Target, a phosphoesterase from Weissella, possibly one domain of it: MALEYLTFYQGNLATGFDYIYAKKVENHAFYINAPASLDAAIMDITAESFDFSQENQRNILTDKDLRQFSSVWQNITFQWPNIERQLELITADWQPEYQQQSPGPVKEWGLTVKRDNEEKPYQIIGYNDYPENFSQFVQWLNSYAGGKLR
Starting binder, a minibinder of 88 residues: LSDRELLERVKEVLERVLKRLKKKGEVKKYMAVIIGDSLYVHFIARDEEEVTRKLRREADKRGYRLSVNLVEEMGGGWIFVSVQVEKA

Backbone model:
């Protein structure tokens, strides 16, 4: 079952949200890391609101551009099969919801995955609670920033 | 109604207030979520005390206590507030 896209976010309203978005478009795949420091609009980064057809024409960035922005989108076509495999392996036992009561502000995260054999995307939402391997997942997903293979 | 269903009704009421205030420009963003037996509400506003008072009034009417977890200035006159609503 081929991966069409994934989105991941974490944060809260006070700090803003870090976003990671990876999408296959025809024969190419693209990755965006948009930390809250870049003032990226939450809703403008979702798969449904982002027009990668325009980005395809300008998706090659210089090393200087990549060093200046951690949220720089990039062409990850060659990494896509590994992303499909690692996503499935790392999240295999994840539950649809994670939540834990806390006396303080709520920290939020979410993962949305769409595969080609499914009518609707699959979503996991977390509030102050995490799967045991959450740090591994975040570290792995961030490892694609800057075009490096992991 | 069960305790969870009553708390869901409180959540809906507070969200309606915040949605109205957001449409008026008094609230920039908000979220609400029930975790266990507590309702957590976050919002960003310029006059955070007035928004908090409006939310507390609605919670008080329904037998719930609103407590403030955090108030933090964000710049541009915007203030982040985290509140928690529990049965009194």
């Amino acid at each position: 079952m081929a991966l069409e896209y994934l989105t991941f976010y974490q944060g809260n309203l006070a700090t803003g949200f870090d976003y990671i978005y990876a999408k296959k478009v025809e024969n190419h795949a693209f990755y965006i890391n948009a930390p809250a420091s870049l003032d990226a609009a939450i809703m403008d980064i979702t798969a449904e609101s982002f027009d990668f057809s325009q980005e395809n024409q300008r998706n090659i960035l210089t090393d200087k551009d990549l060093r200046q922005f951690s949220s720089v989108w990039q062409n990850i076509t060659f990494q896509w099969p590994n992303i499909e495999r690692q996503l499935e392996l790392i999240t295999a036992d994840w539950q649809p919801e994670y939540q834990q009561q806390s006396p303080g502000p709520v920290k939020e995260w979410g993962l949305t995955v769409k595969r080609d054999n499914e009518e609707k995307p699959y979503q996991i939402i977390g509030y102050n609670d995490y799967p045991e391997n959450f740090s591994q997942f975040v570290q792995w997903l961030n490892s694609y920033a800057g075009g490096k293979l992991r | 109604l069960s305790d969870r269903e009553l708390l869901e009704r409180v959540k809906e009421v507070l969200e309606r207030v915040l949605k109205r205030l957001k449409k008026k420009g008094e609230v920039k963003k908000y979220m609400a979520v029930i975790i266990g037996d507590s309702l957590y509400v976050h919002f960003i506003a310029r006059d955070e005390e007035e928004v908090t008072r409006k939310l507390r009034r609605e919670a008080d009417k329904r037998g719930y206590r609103l407590s403030v977890n955090l108030v933090e200035e964000m710049g541009g006159g915007w203030i982040f507030v985290s509140v928690q609503v529990e049965k009194a």

Every structure here, and every verdict on binding, comes from a computer model's estimate and not from a measurement.

Problem: Take H42, on strand 2 of the binder, and make the substitution H42Y. Where does this mutant land relative to the template, meaning the best design so far?

Solution: Far below it, by prediction, so the template stays as it is. In the template, H42 packs against the target's P105 and V106 and hydrogen-bonds to the backbone of V106. With Y42 the model finds no placement it trusts. Tyrosine is polar too, but larger than histidine, and that extra size may be what the site refuses.

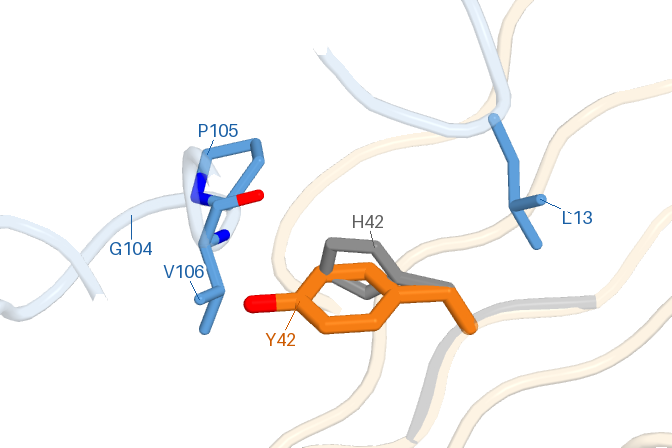
H42Y laid onto the earlier design's pose, with the old side chain in gray, the new one in orange and the target's L13, G104, P105 and V106 in blue. The close-ups each come from a single predicted structure, whose polar contacts are dashed; some don't hold up in repeat predictions, and the text doesn't count them.

Problem: Now two substitutions together, I35S/F80W, on strands 1 and 4. What is the verdict?

Solution: Strongly detrimental, the model predicts, and the template is kept. I35 lies against the target's Q99, Q100, Q101, V106 and Y127, while F80 covers L13 and A14. Neither contact set survives in a pose the model can vouch for. Serine is small and polar where isoleucine was greasy, which may cost contact, but the pair can't tell us which change did the harm.

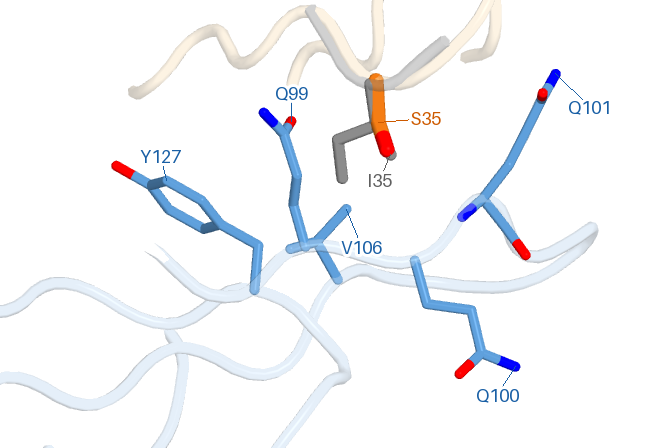
I35S laid onto the earlier design's pose, with the target's Q99, Q100, Q101, V106 and Y127.

Problem: Consider N69D/S82A, on strands 3 and 4. Is binding impaired?

Solution: Not at all; it is predicted to improve, and this mutant becomes the template. N69 only grazes the target's G104, whereas D69 rests firmly against it. Position 82 touches P105 both before and after. V33 gives up its contact with V106 along the way. Alanine may suit the nonpolar proline better than serine does, but the two substitutions share the credit.

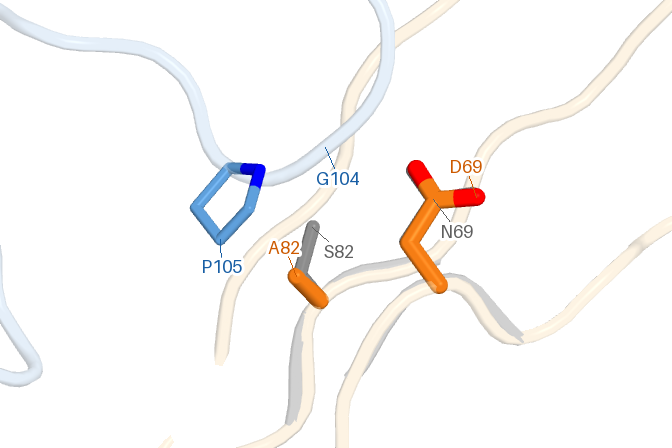
N69D and S82A, with the old binder laid onto the new pose, beside the target's G104 and P105.

Problem: From this new template, try M31R/A82D, on strands 1 and 4. Where does the mutant land?

Solution: Below it, according to the model, so the template holds. M31 had been lying on the target's L13, and A82 on P105. The variant has no reliable pose, so neither new contact can be read. Aspartate does bring a charge to a spot beside a nonpolar proline, a plausible cost, though M31R may be just as responsible.

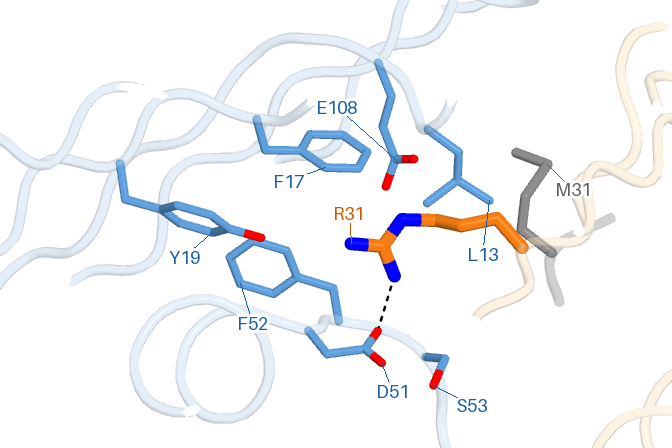
M31R, with the target's L13, F17, Y19, D51, F52, S53 and E108.

Problem: Return to strand 2 with H42F. What is the verdict this time?

Solution: Detrimental by a wide margin, on the model's estimate; the template is unchanged. H42 touches the target's P105 and V106 and hydrogen-bonds to V106's backbone. Phenylalanine is bulkier, and its side chain cannot make that hydrogen bond. The model gives no dependable pose, so the loss of the bond is a likely reason, not an observed one.

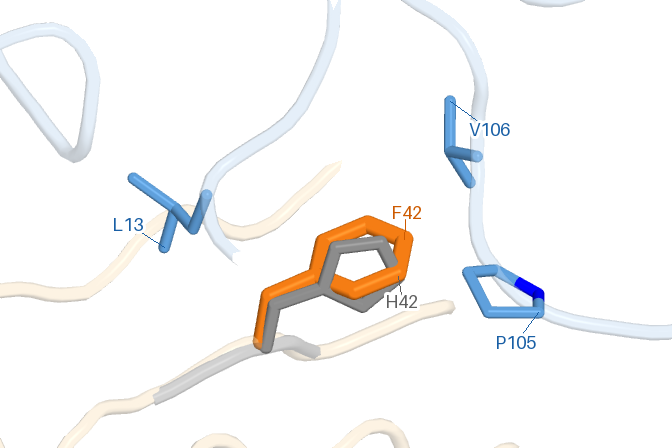
H42F laid onto the earlier design's pose, with the target's L13, P105 and V106.

Problem: Next comes V33F, on strand 1. Is binding impaired by swapping a small nonpolar side chain for a large aromatic one?

Solution: Yes, severely, in the model's view, and the template stays. V33 sits against the target's Y127. One might hope for ring against ring, yet F33 yields no pose worth trusting. Both residues are nonpolar, so size is the simplest suspect: phenylalanine may be too big for the room available.

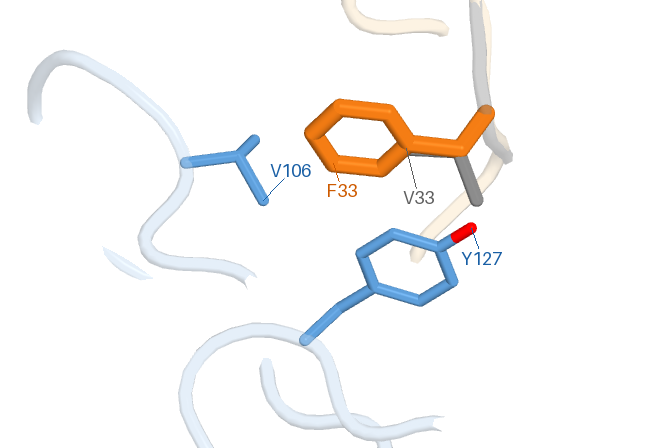
V33F laid onto the earlier design's pose, with the target's V106 and Y127.

Problem: Two neighbors on strand 1 change at once in Y30R/M31V. Where does the mutant fall against the template?

Solution: Far below, as predicted, so nothing is carried forward. Y30 has only slight contact with the target's L13; M31 packs against that same residue. In the variant, the placement is too uncertain to read either contact. Valine is shorter than methionine and may reach L13 less well, but Y30R changes too, and the blame can't be divided.

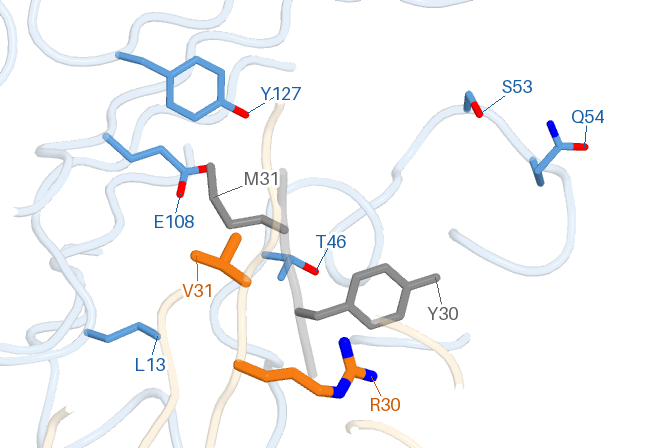
M31V and Y30R, with the target's L13, T46, S53, Q54, E108 and Y127.

Problem: Put a branched, nonpolar side chain at position 42: H42I. What is the verdict?

Solution: Detrimental again, and heavily so, by the model's reckoning. The template keeps H42, with its packing on the target's P105 and V106 and its hydrogen bond to V106's backbone. Isoleucine isn't a large aromatic, but its side chain has nothing to hydrogen-bond with. That lost polarity may explain the fall, though no trustworthy pose exists to confirm it.

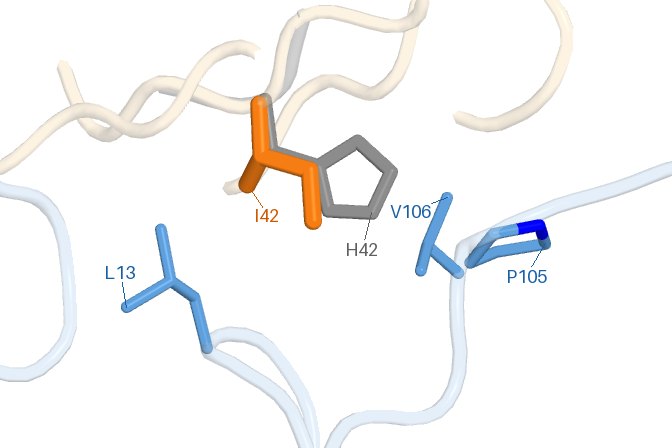
H42I laid onto the earlier design's pose, with the target's L13, P105 and V106.

Problem: S38T, on strand 2, adds a single methyl group. Is binding impaired?

Solution: No, it is predicted to be preserved, at about the template's level, and the template is left alone. S38 hydrogen-bonds to the target's Q101, and so does T38. Both side chains carry a hydroxyl, which probably explains why so little changes.

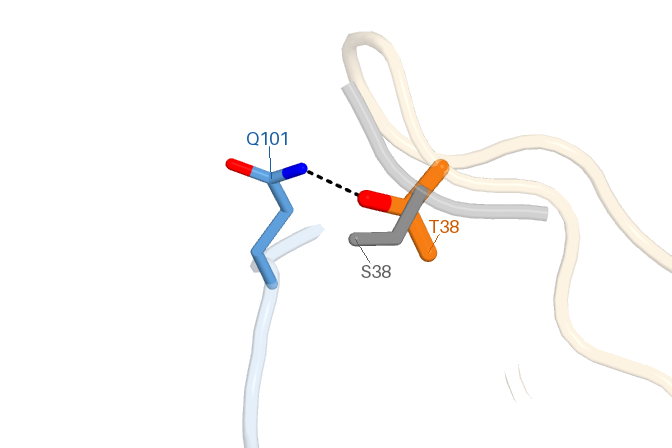
S38T, with the target's Q101.

Problem: Combine A32P/M74F, on strands 1 and 3. Where does this mutant stand?

Solution: Far beneath the template, the model predicts, and the template remains. A32 has no lasting contact with the target, and M74 only brushes L13 and A14. The variant can't be placed with any assurance. Since so little contact was at stake, the binder's own fold may be the trouble: proline generally fits poorly within strands. Still, M74F also adds bulk, and the two effects are not separated.

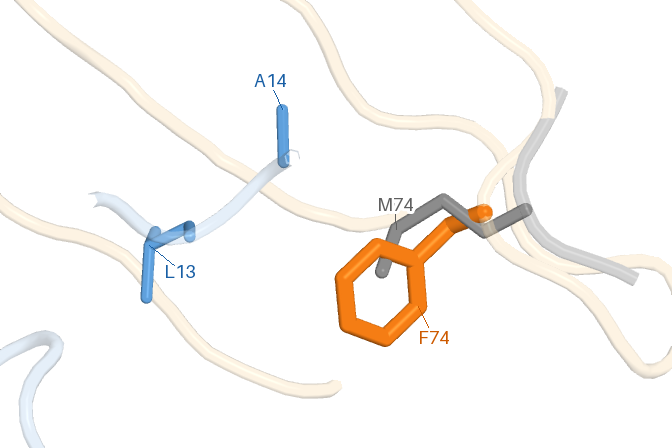
M74F laid onto the earlier design's pose, with the target's L13 and A14.

Problem: V33L lengthens the strand 1 valine by one carbon. What is the verdict?

Solution: Detrimental, and by a large predicted margin; the template keeps its valine. V33 contacts the target's Y127, and L33 leaves the model without a credible pose. Leucine is just as nonpolar as valine, so the likelier problem is its slightly greater size.

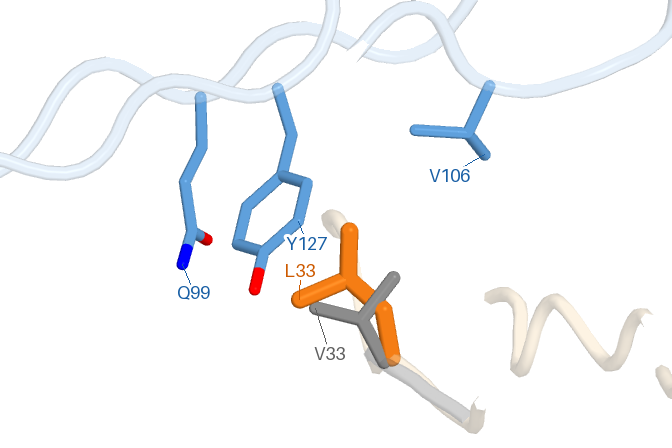
V33L laid onto the earlier design's pose, with the target's Q99, V106 and Y127.

Problem: M31K/G36L changes strand 1 and the loop that follows it. Is binding impaired?

Solution: No, the model expects it to hold level, and the template is not replaced. K31 still packs on the target's L13 and adds a salt bridge to E108, opposite charges meeting. L36 packs on Q101, which G36 scarcely reached. On paper that is more contact, yet the prediction does not rise, and the contacts don't say why.

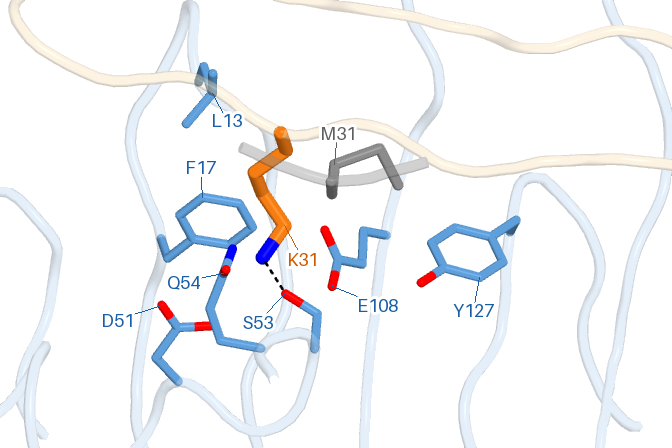
M31K, with the target's L13, F17, D51, S53, Q54, E108 and Y127.

Problem: K29V/I35S makes two substitutions on strand 1. Where does the mutant land?

Solution: Well below the template, by prediction, so neither is adopted. K29 packs on the target's L13. I35 packs on Q99, Q100, Q101, V106 and Y127, and its backbone hydrogen-bonds to Q101. The variant's pose is too doubtful to interpret. Serine offers far less nonpolar surface than isoleucine, a reasonable suspicion, but K29V may contribute.

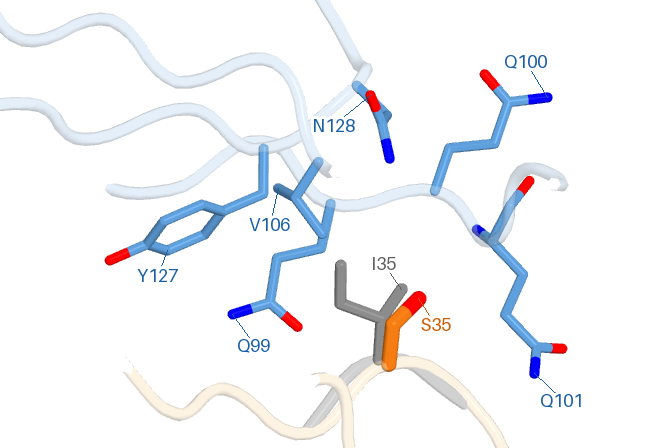
I35S laid onto the earlier design's pose, with the target's Q99, Q100, Q101, V106, Y127 and N128.

Problem: Test I34W/F80M, on strands 1 and 4. What is the verdict?

Solution: Strongly detrimental, as modelled, and the template stands. I34 makes only marginal contact with the target's Q99, while F80 packs on L13, A14 and P105. No convincing pose emerges. Tryptophan is much larger than isoleucine and may not fit, but the loss of F80's ring is an equally open explanation.

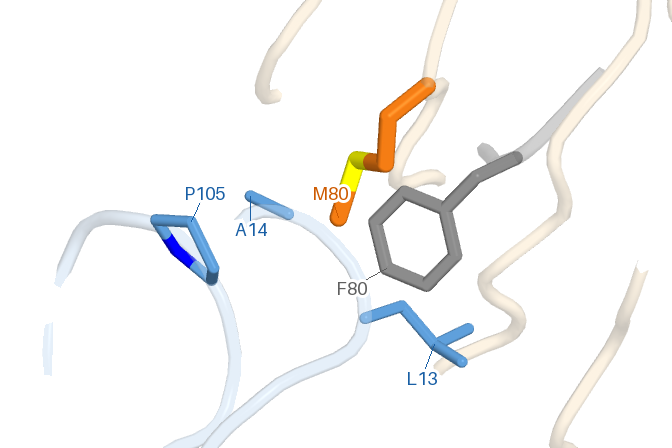
F80M, with the target's L13, A14 and P105.

Problem: Position 42 once more, now with a compact amide: H42N. Is binding impaired?

Solution: Not at all; the model predicts a large gain, and H42N joins N69D/S82A in the template. N42 keeps the hydrogen bond to the backbone of the target's V106 and still packs on V106, though it gives up P105. Elsewhere, M31 and V33 now pack on V106, D69 hydrogen-bonds to G104's backbone, and I35 loses V106. Asparagine is smaller than histidine yet still polar, which may let the surroundings close in without losing the bond.

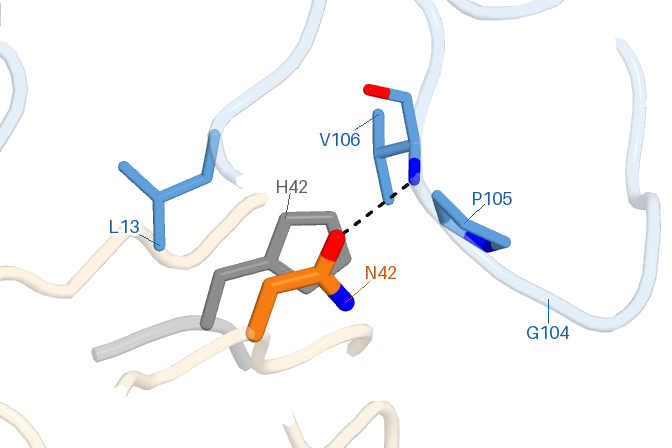
H42N, with the target's L13, G104, P105 and V106.

Problem: With that template, S38A removes a hydroxyl from strand 2. Where does the mutant land?

Solution: On par, by the model's estimate, so the template is retained. S38's hydrogen bond to the target's Q101 disappears, and A38 hardly meets that residue. Y40 also loses its hydrogen bond to S102's backbone. But the binder's D37, next door, now hydrogen-bonds to Q101, which may make up part of the loss.

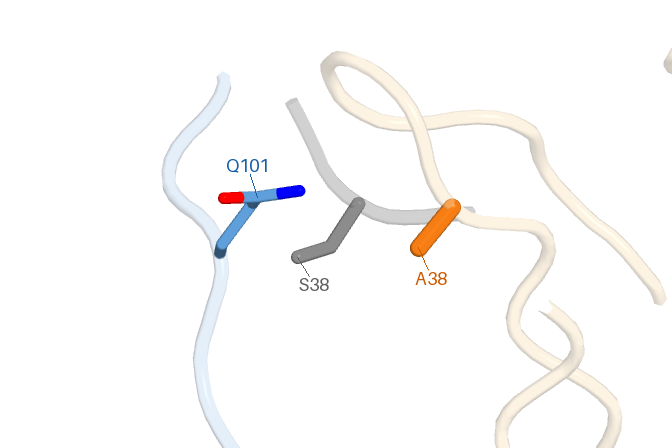
S38A, with the target's Q101.

Problem: V33M puts a longer, flexible side chain on strand 1. What is the verdict?

Solution: Detrimental, the model predicts, and V33 stays in the template. V33 packs on the target's V106 and Y127; M33 keeps Y127 but loses V106, and the whole pose shifts. Methionine is nonpolar as well, so its greater length is the probable difficulty.

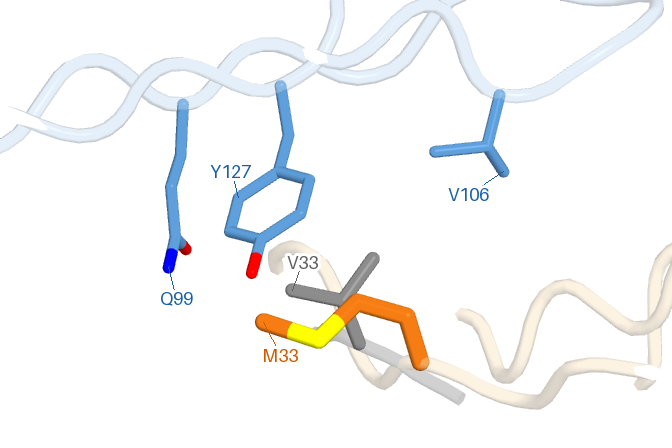
V33M, with the target's Q99, V106 and Y127.

Problem: Y30F/A82D pairs a lost hydroxyl on strand 1 with a new charge on strand 4. Is binding impaired?

Solution: Yes, it is predicted to weaken, and the template is kept. Position 30 meets the target's L13 only lightly before and after. A82 packs on G104, whereas D82 merely skims G104 and P105. V33 loses V106, Y40 its hydrogen bond to S102's backbone, and D69 its packing on P103. A charge beside these uncharged residues may be unwelcome, though the pair leaves that unproven.

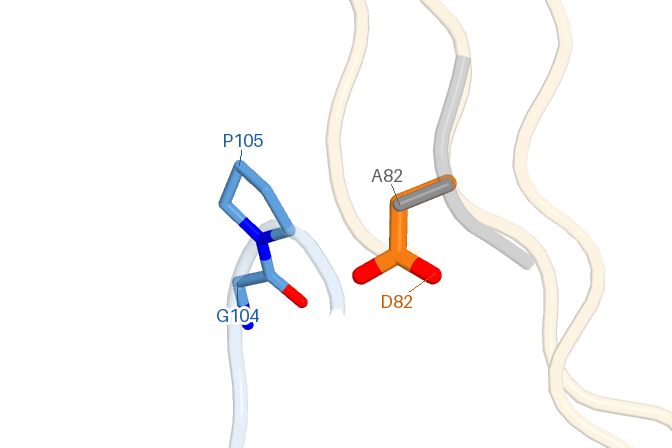
A82D, with the target's G104 and P105.

The best design overall is the start plus N69D, S82A and H42N, predicted to bind far better than the start: LSDRELLERVKEVLERVLKRLKKKGEVKKYMAVIIGDSLYVNFIARDEEEVTRKLRREADKRGYRLSVDLVEEMGGGWIFVAVQVEKA

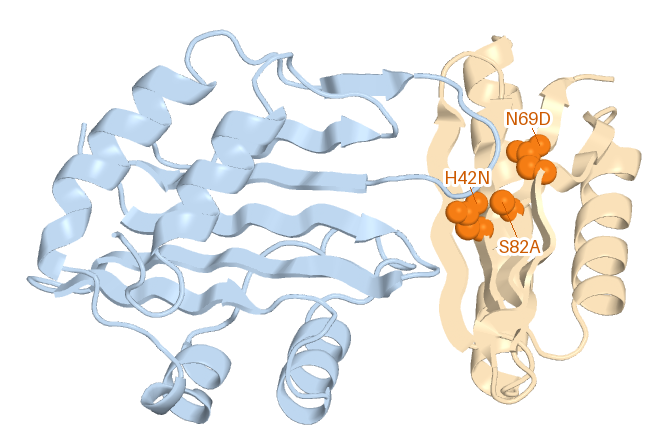
The whole final complex, target in pale blue and binder in pale orange, with the side chains that differ from the start as orange spheres.

So what does this target want from a binder, as far as the predictions go? They favor a compact, polar side chain at position 42, one that can hydrogen-bond to the backbone of the target's V106. Asparagine does best; tyrosine, phenylalanine and isoleucine all fare badly. At position 33 they favor valine, against V106 and Y127, since phenylalanine, leucine and methionine each lose ground.

Position 38 is forgiving: serine, threonine and alanine come out about even. Position 82 seems to prefer something small and uncharged, and position 69 an aspartate near G104, though those substitutions were only tried in company. The same doubt covers I35 and F80, whose broad nonpolar contacts look worth keeping. At position 31, lysine held level alongside G36L, while arginine and valine fell in other pairs, so charge alone is no guide there.

What to avoid? Extra bulk at 33, side chains at 42 that are large or can't hydrogen-bond, and, more tentatively, a charge at 82. And remember M31K/G36L: added contacts do not guarantee a better prediction.